The starting design is a helical minibinder of 93 residues that sits against a DUF2007 domain-containing protein from Methanomicrobiaceae. All structures and outcomes described here are computed predictions, and none has been confirmed by experiment.

Target sequence: MVIRVHEQKDLIEKVKLVFSNYTDLDIVMGELASLGFLRTGGNPDILALENTELELYIHINIDNNEKILNYEVLTFDDIKKSLE

Starting design: SEEEEEEREYYREFNQYLKELTGDPKERAQFFWVFMRMPREKQKKMLKFLKKVVEAKRENGEEIDEEGERAVREMDKEYRRAGEKVLEAYEER

Predicted complex (target, then binder):
């Protein structure tokens, strides 16, 4: 199994730019969808998205008014290491 | 319905307990990734352990008694087991 590391790093930077450029959740979700991310889960306070091809996970914390509080971008390798 | 409201409260409790468990947002994201891929039955079990750990912390501050330490070990065990299964499935595709 080989991940395209260059493309993964490039996509991470694009994700950071989306959150840097936009504060509106609907716009952010649209921009992330255009980058190949699909919503895979969540609950009232959390939105979870994945780009499975490049093995990336985005975790977005939101408040009661759907305002973005913060986010995390993780690789599947990051998650693997947490299990060791 | 009552089931939908109960489920929303269930996830809000999980989110609050997870924040109290660890201040590291990356650790919370990692845990959530695994948690949402667990069967509902395992999710309930995991929440039970999480509640015990957090309640022990509230009562004893940073010092956790033996029951709290046991809950941490069981929670870690379930987290690792579930996470390994999910990642194995991705590697097989």
């Amino acid at each position: 199994m080989v991940i395209r590391v260059h493309e993964q790093k490039d996509l991470i930077e694009k994700v950071k730019l989306v959150f840097s450029n936009y504060t509106d959740l609907d716009i952010v979700m649209g921009e992330l969808a255009s980058l190949g991310f699909l919503r895979t889960g969540g609950n009232p306070d959390i939105l979870a998205l994945e780009n499975t091809e490049l093995e990336l996970y985005i975790h977005i914390n939101i408040d009661n008014n759907e305002k973005i509080l913060n986010y995390e971008v993780l690789t599947f390798d990051d998650i693997k290491k947490s299990l060791e | 319905s009552e089931e939908e409201e109960e489920e929303r409260e269930y996830y809000r409790e999980f989110n609050q307990y997870l924040k109290e468990l660890t201040g590291d947002p990356k650790e919370r994201a990692q845990f959530f990734w695994v948690f949402m891929r667990m069967p509902r039955e395992k999710q309930k079990k995991m929440l039970k352990f999480l509640k015990k750990v957090v309640e022990a912390k509230r009562e004893n501050g940073e010092e956790i008694d033996e029951e709290g330490e046991r809950a941490v070990r069981e929670m870690d065990k379930e987290y690792r087991r579930a996470g390994e299964k999910v990642l194995e499935a991705y590697e097989e595709r």

Binder helix 2 lies across the target's strands, placing Ala29, Phe32, Trp33 and Met36 on a surface that includes target Ile46, Ala48, Tyr57 and His59. Helix 4 lays Tyr79, Leu87 and Tyr90 along the target's helical stretch from Phe76 to Leu83, while helix 1 reaches the target loop around Asn43. Each mutant is made from the running best, initially the starting design.

The first mutant changes binder tyrosine 79 to glutamate. The tyrosine hydrogen-bonds to target Ser82 and rests against Leu83. Predicted binding after this edit is greatly reduced. The mutant cannot be placed on the target with confidence, so its contacts are unknown, but a charge is plausibly a poor substitute for a ring beside a leucine.

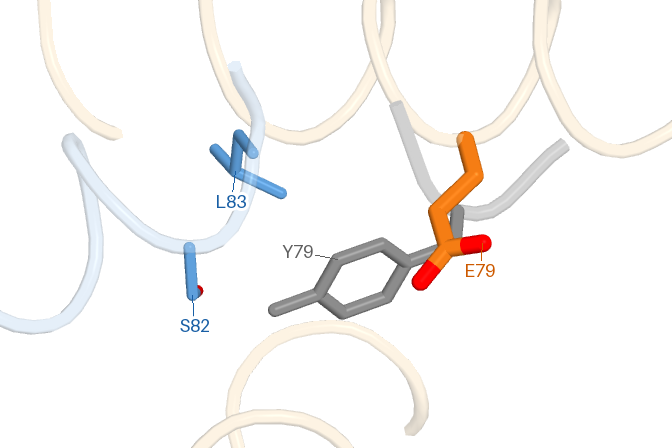
Binder tyrosine 79 to glutamate near target Ser82 and Leu83, with the old side chain gray, the new one orange and target residues blue. Here and below, any dashes link polar atoms that lie close in one sampled model; only those that persist from model to model count as bonds in the text.

Changing tyrosine 79 to methionine replaces the same partner of target Ser82 and Leu83. Under this edit, modelled binding is worse. Methionine only grazes Leu83 and loses the bond to Ser82, although binder Gln30 gains one. Hydrophobicity alone apparently cannot replace the ring and its hydroxyl.

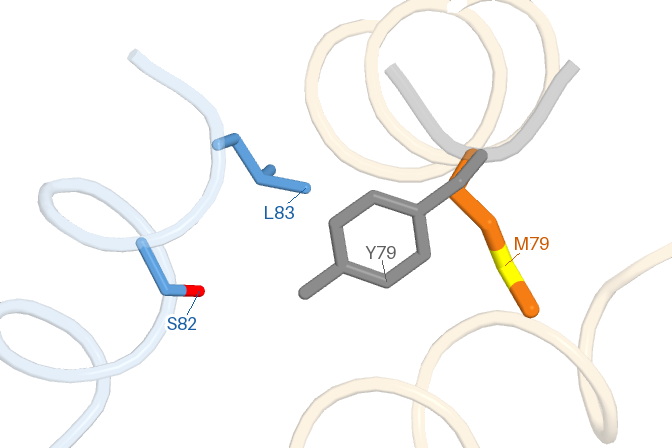
Binder tyrosine 79 to methionine, with target Ser82 and Leu83.

The next mutant combines tyrosine 11 to aspartate with proline 25 to valine. The original residues touch target Asn43 and Glu72, respectively. Versus the running best, it is predicted to bind about equally well. Binder Asp11 still meets Asn43, and Val25 brushes target Asn61, Asn70 and Glu72, suggesting that neither original side chain is essential.

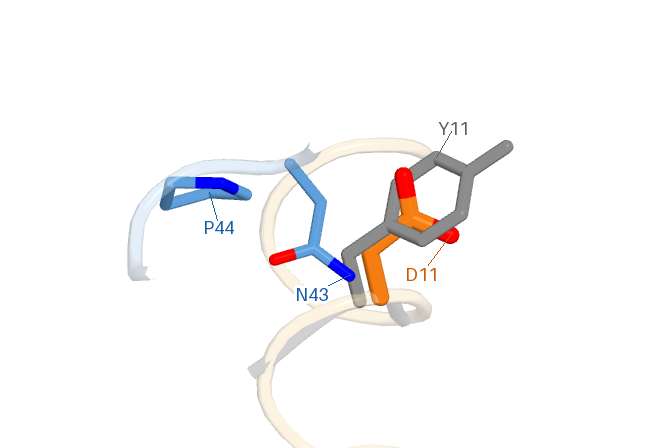
Binder tyrosine 11 to aspartate, with target Asn43 and Pro44.

Glutamate 91 to phenylalanine replaces a helix 4 residue that forms a salt bridge with target Lys80. After this edit, the binder is expected to bind much as before. The ring makes only glancing contact with target Glu55, and the lost bridge seems to contribute little.

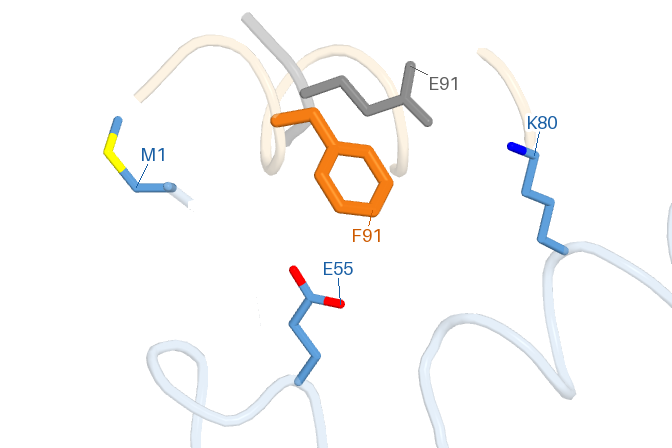
Binder glutamate 91 to phenylalanine, with target Met1, Glu55 and Lys80.

Arginine 28 to lysine and glutamate 84 to glutamine together alter residues that lightly touch target His59 and Leu83, respectively. The pair leaves predicted binding essentially where it was. Binder Lys28 gains a hydrogen bond to target Asn61, and Gln84 still skims Leu83. The new bond may do little more than replace one to water.

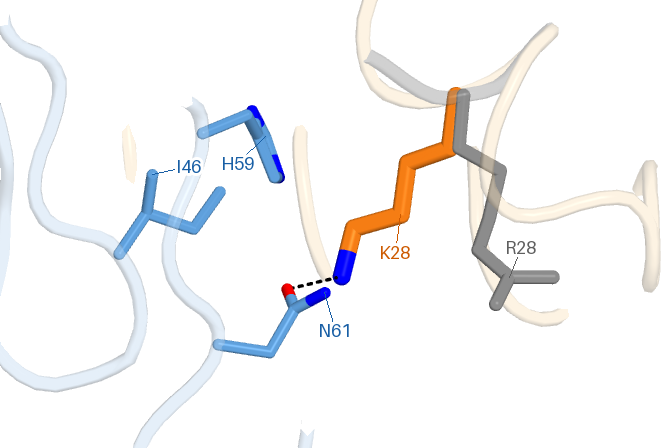
Binder arginine 28 to lysine, with target Ile46, His59 and Asn61.

Another mutant pairs glutamine 30 to alanine with aspartate 76 to lysine. The glutamine lies against target Ser82, while the aspartate has no stable target contact. With these edits, computed binding comes out stronger than for the running best, and both are carried forward. Binder Ala30 meets target Ile79, Ala29 gains contact with target Leu74, and Lys76 makes no lasting contact. A smaller side chain may let helix 2 settle onto these hydrophobic residues, but the charge reversal could also matter, and neither edit is tested alone.

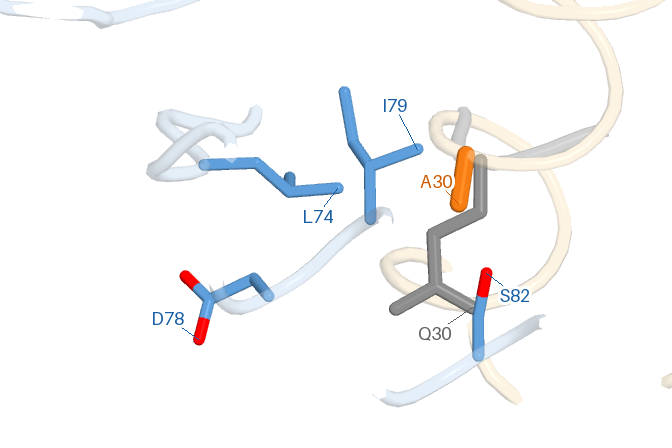
Binder glutamine 30 to alanine, with target Leu74, Asp78, Ile79 and Ser82.

Lysine 26 to tyrosine changes a helix 2 residue resting on target Leu74. Predicted binding after the edit is reduced. Tyrosine keeps that contact and hydrogen-bonds to target Asp78, but binder Phe32 loses target Gly42 and binder Glu91 loses its salt bridge. A flexible, positive side chain may better suit a site flanked by the target's acidic Glu72 and Asp78.

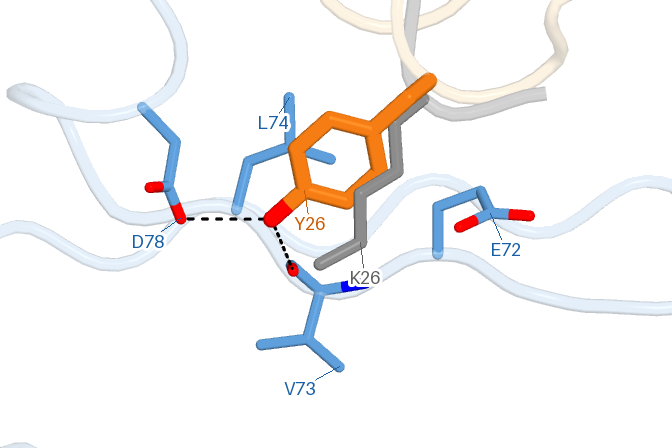
Binder lysine 26 to tyrosine, with target Glu72, Val73, Leu74 and Asp78.

Tryptophan 33 to phenylalanine alters a helix 2 residue that hydrogen-bonds to target Glu50 and nestles among Tyr57, Phe76 and Ile79. Under this edit, modelled binding is better, and the mutant becomes the running best. Phenylalanine gives up the hydrogen bond but retains all three hydrophobic partners, and helix 1 gains contacts with target Pro44 and Asp45. The smaller ring probably fits this patch more comfortably.

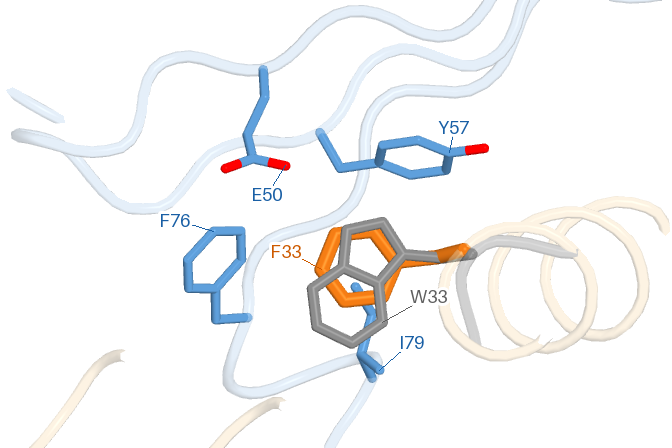
Binder tryptophan 33 to phenylalanine, with target Glu50, Tyr57, Phe76 and Ile79.

Phenylalanine 33 to asparagine then replaces the ring lying against target Tyr57, Phe76 and Ile79. Versus the running best, this mutant is predicted to bind far worse. Asparagine hydrogen-bonds to target His59 and still touches Ile79, but loses both aromatic partners. A small polar amide presumably cannot cover the hydrophobic surface that either ring covers.

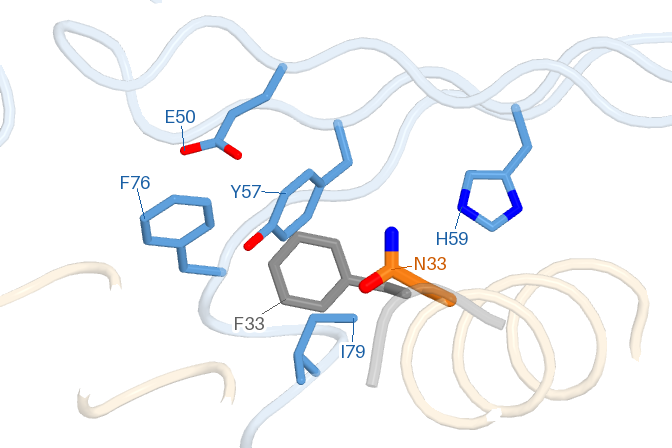
Binder phenylalanine 33 to asparagine, with target Glu50, Tyr57, His59, Phe76 and Ile79.

Phenylalanine 31 to tyrosine adds a hydroxyl to a helix 2 residue with no consistent target contact. After this edit, the binder is expected to bind tighter, and Tyr31 is carried forward. The tyrosine does not engage the target either. Elsewhere, binder Tyr79 adds packing against target Ser82, while helix 1 loses some contacts with the target loop. These shifts do not clearly explain the gain.

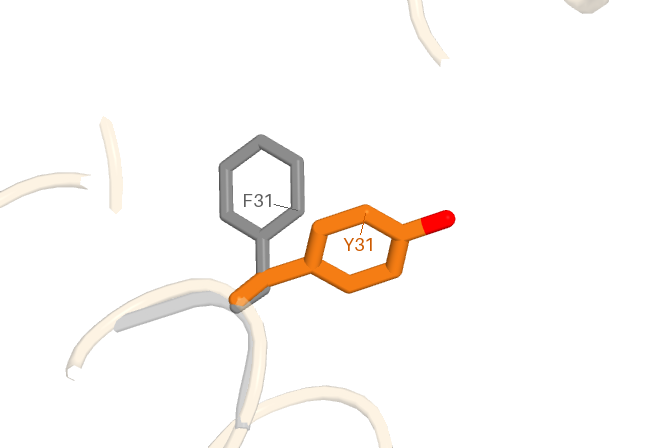
Binder phenylalanine 31 to tyrosine, with no target residue near enough to draw.

Leucine 87 to valine shortens a helix 4 side chain that now contacts target Phe76, Ile79 and Lys80. The edit pushes predicted binding sharply downward. Valine reaches only Lys80, and a restored salt bridge from binder Glu91 to that lysine does not compensate. Lost hydrophobic packing is the likely cause, perhaps compounded by valine's lower helix propensity.

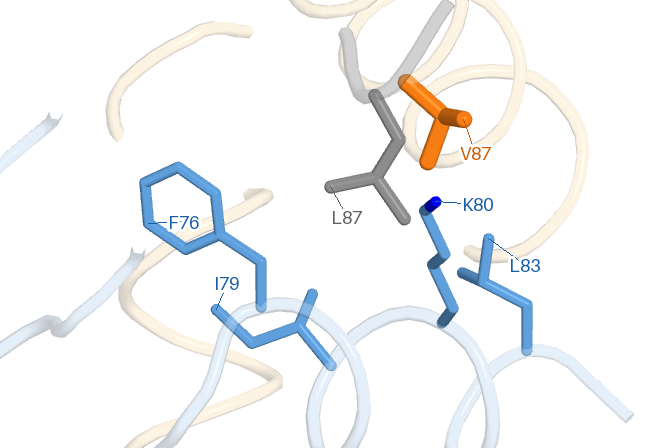
Binder leucine 87 to valine, with target Phe76, Ile79, Lys80 and Leu83.

Tyrosine 90 to lysine replaces a residue that hydrogen-bonds to target Glu50 and leans on Thr52 and Phe76. With this edit, computed binding comes out weaker than for the running best. Lysine forms a salt bridge with Glu50 and still touches Phe76, but loses Thr52. The ring's broad surface appears to be worth more than the charge pair.

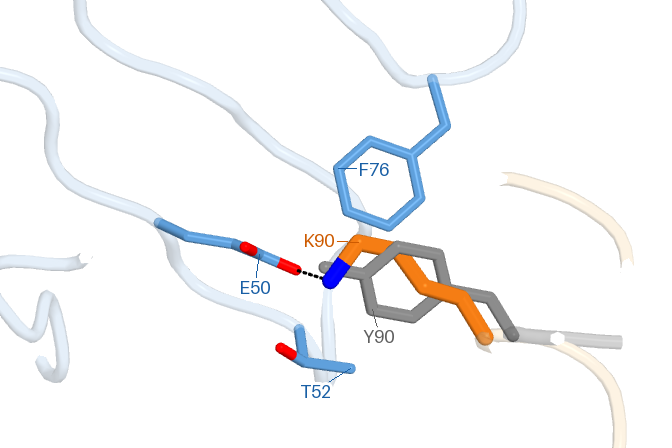
Binder tyrosine 90 to lysine, with target Glu50, Thr52 and Phe76.

Arginine 28 to glutamine is next combined with leucine 87 to valine. In the running best, the arginine has no stable target contact, and the leucine meets target Phe76, Ile79 and Lys80. Predicted binding after these edits is greatly reduced. Glutamine picks up no contact, and valine again keeps only Lys80. Given its effect alone, valine probably accounts for the loss.

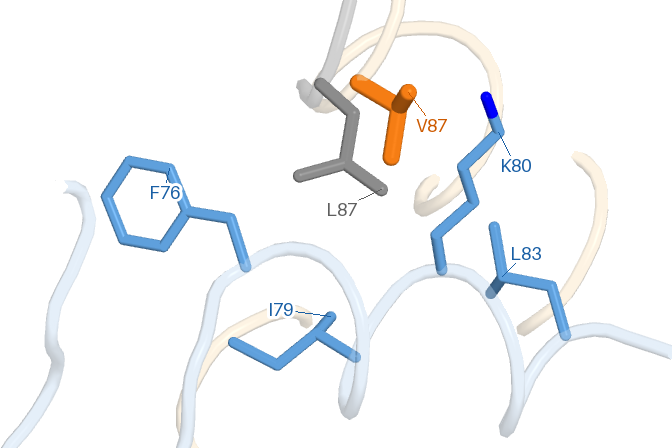
Binder leucine 87 to valine in the double mutant, with target Phe76, Ile79, Lys80 and Leu83.

Arginine 28 to glutamine is also paired with tyrosine 90 to lysine, changing the same unengaged arginine and the partner of target Glu50, Thr52 and Phe76. Under these edits, modelled binding is worse. Lysine again pairs with Glu50 and loses Thr52, much as it does alone, so the glutamine seems to matter little.

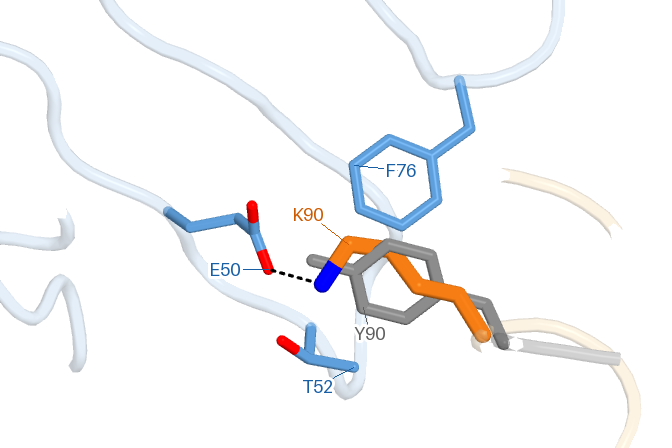
Binder tyrosine 90 to lysine in the double mutant, with target Glu50, Thr52 and Phe76.

Lysine 26 to arginine exchanges one basic residue for another over target Leu74. Versus the running best, the mutant is predicted to bind about equally well. Arginine keeps Leu74 and adds salt bridges to target Glu72 and Asp78, plus a hydrogen bond to the Val73 backbone. The cost of shedding water and immobilizing the side chain may offset these additions.

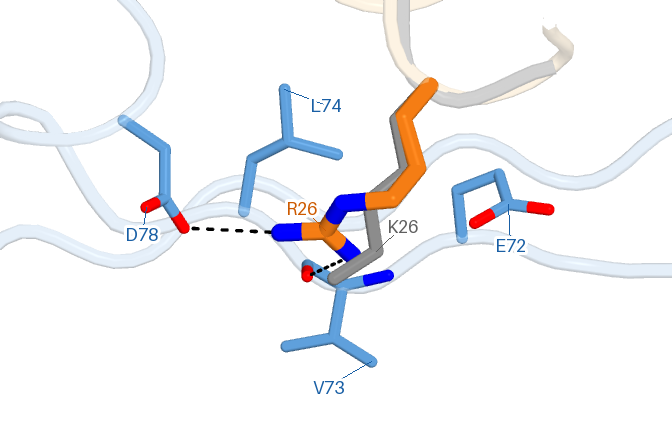
Binder lysine 26 to arginine, with target Glu72, Val73, Leu74 and Asp78.

Glutamate 7 to arginine reverses a charge on helix 1 at a position without persistent target contact. After this edit, the binder is expected to bind about as before. Arginine likewise finds no partner on the target, which probably explains the indifference.

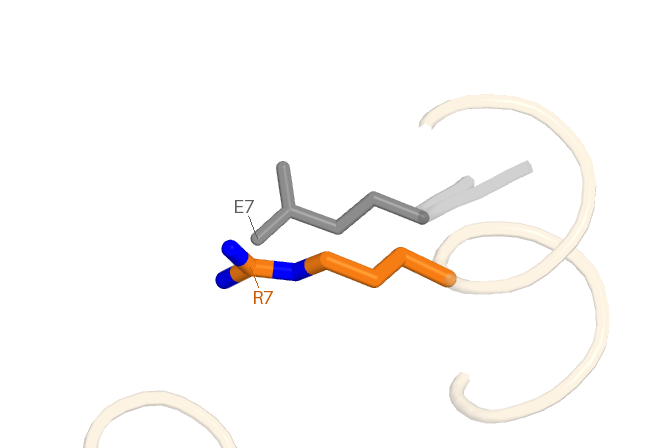
Binder glutamate 7 to arginine, with no target residue near enough to draw.

Arginine 8 to glutamine changes a helix 1 residue lying against target Asn43. The edit moves predicted binding in neither direction to any clear degree. Glutamine touches target Asn43 and Pro44 and hydrogen-bonds to the Gly42 backbone, suggesting that extra contacts with this loop count for little.

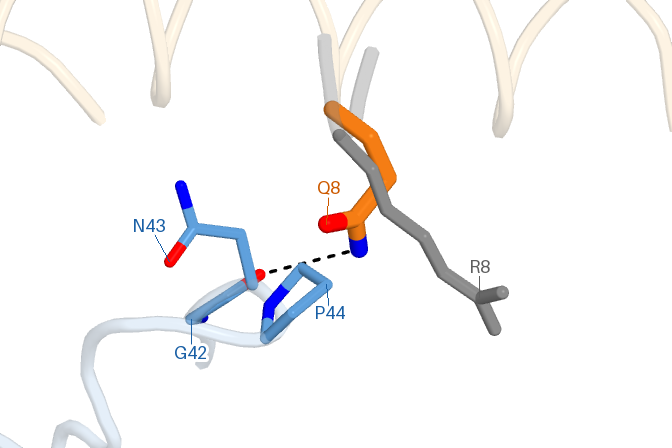
Binder arginine 8 to glutamine, with target Gly42, Asn43 and Pro44.

The best design overall carries glutamine 30 to alanine, phenylalanine 31 to tyrosine, tryptophan 33 to phenylalanine and aspartate 76 to lysine. It is predicted to bind far better than the starting design, and its interface is modelled with confidence.

Final design: SEEEEEEREYYREFNQYLKELTGDPKERAAYFFVFMRMPREKQKKMLKFLKKVVEAKRENGEEIDEEGERAVREMKKEYRRAGEKVLEAYEER

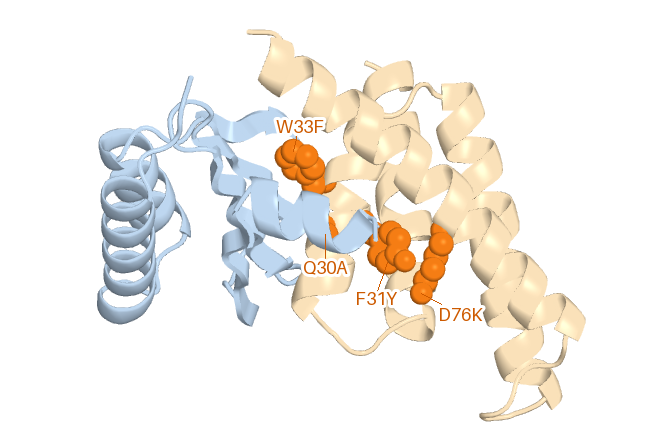
The final complex, with the target pale blue, the binder pale orange and side chains that differ from the start as orange spheres.

Against this target, the predictions favor well-fitted hydrophobic packing from helices 2 and 4. Binder position 33 calls for an aromatic ring against target Tyr57, Phe76 and Ile79, with phenylalanine preferred over tryptophan, and position 87 for leucine's reach to target Phe76 and Ile79. Tyrosine is favored at binder positions 79 and 90, where it combines packing with hydrogen bonds to target Ser82 and Glu50, respectively. Either lysine or arginine suits position 26. Binder Ala30 and Lys76 are favored as a pair, and Tyr31 for reasons the contacts leave open.

The predictions argue against glutamate or methionine at binder position 79, asparagine at 33, valine at 87, lysine at 90 and tyrosine at 26. They tolerate the edits tried in helix 1 and at position 91, and give little reward for extra hydrogen bonds or salt bridges, especially where packing is given up in exchange.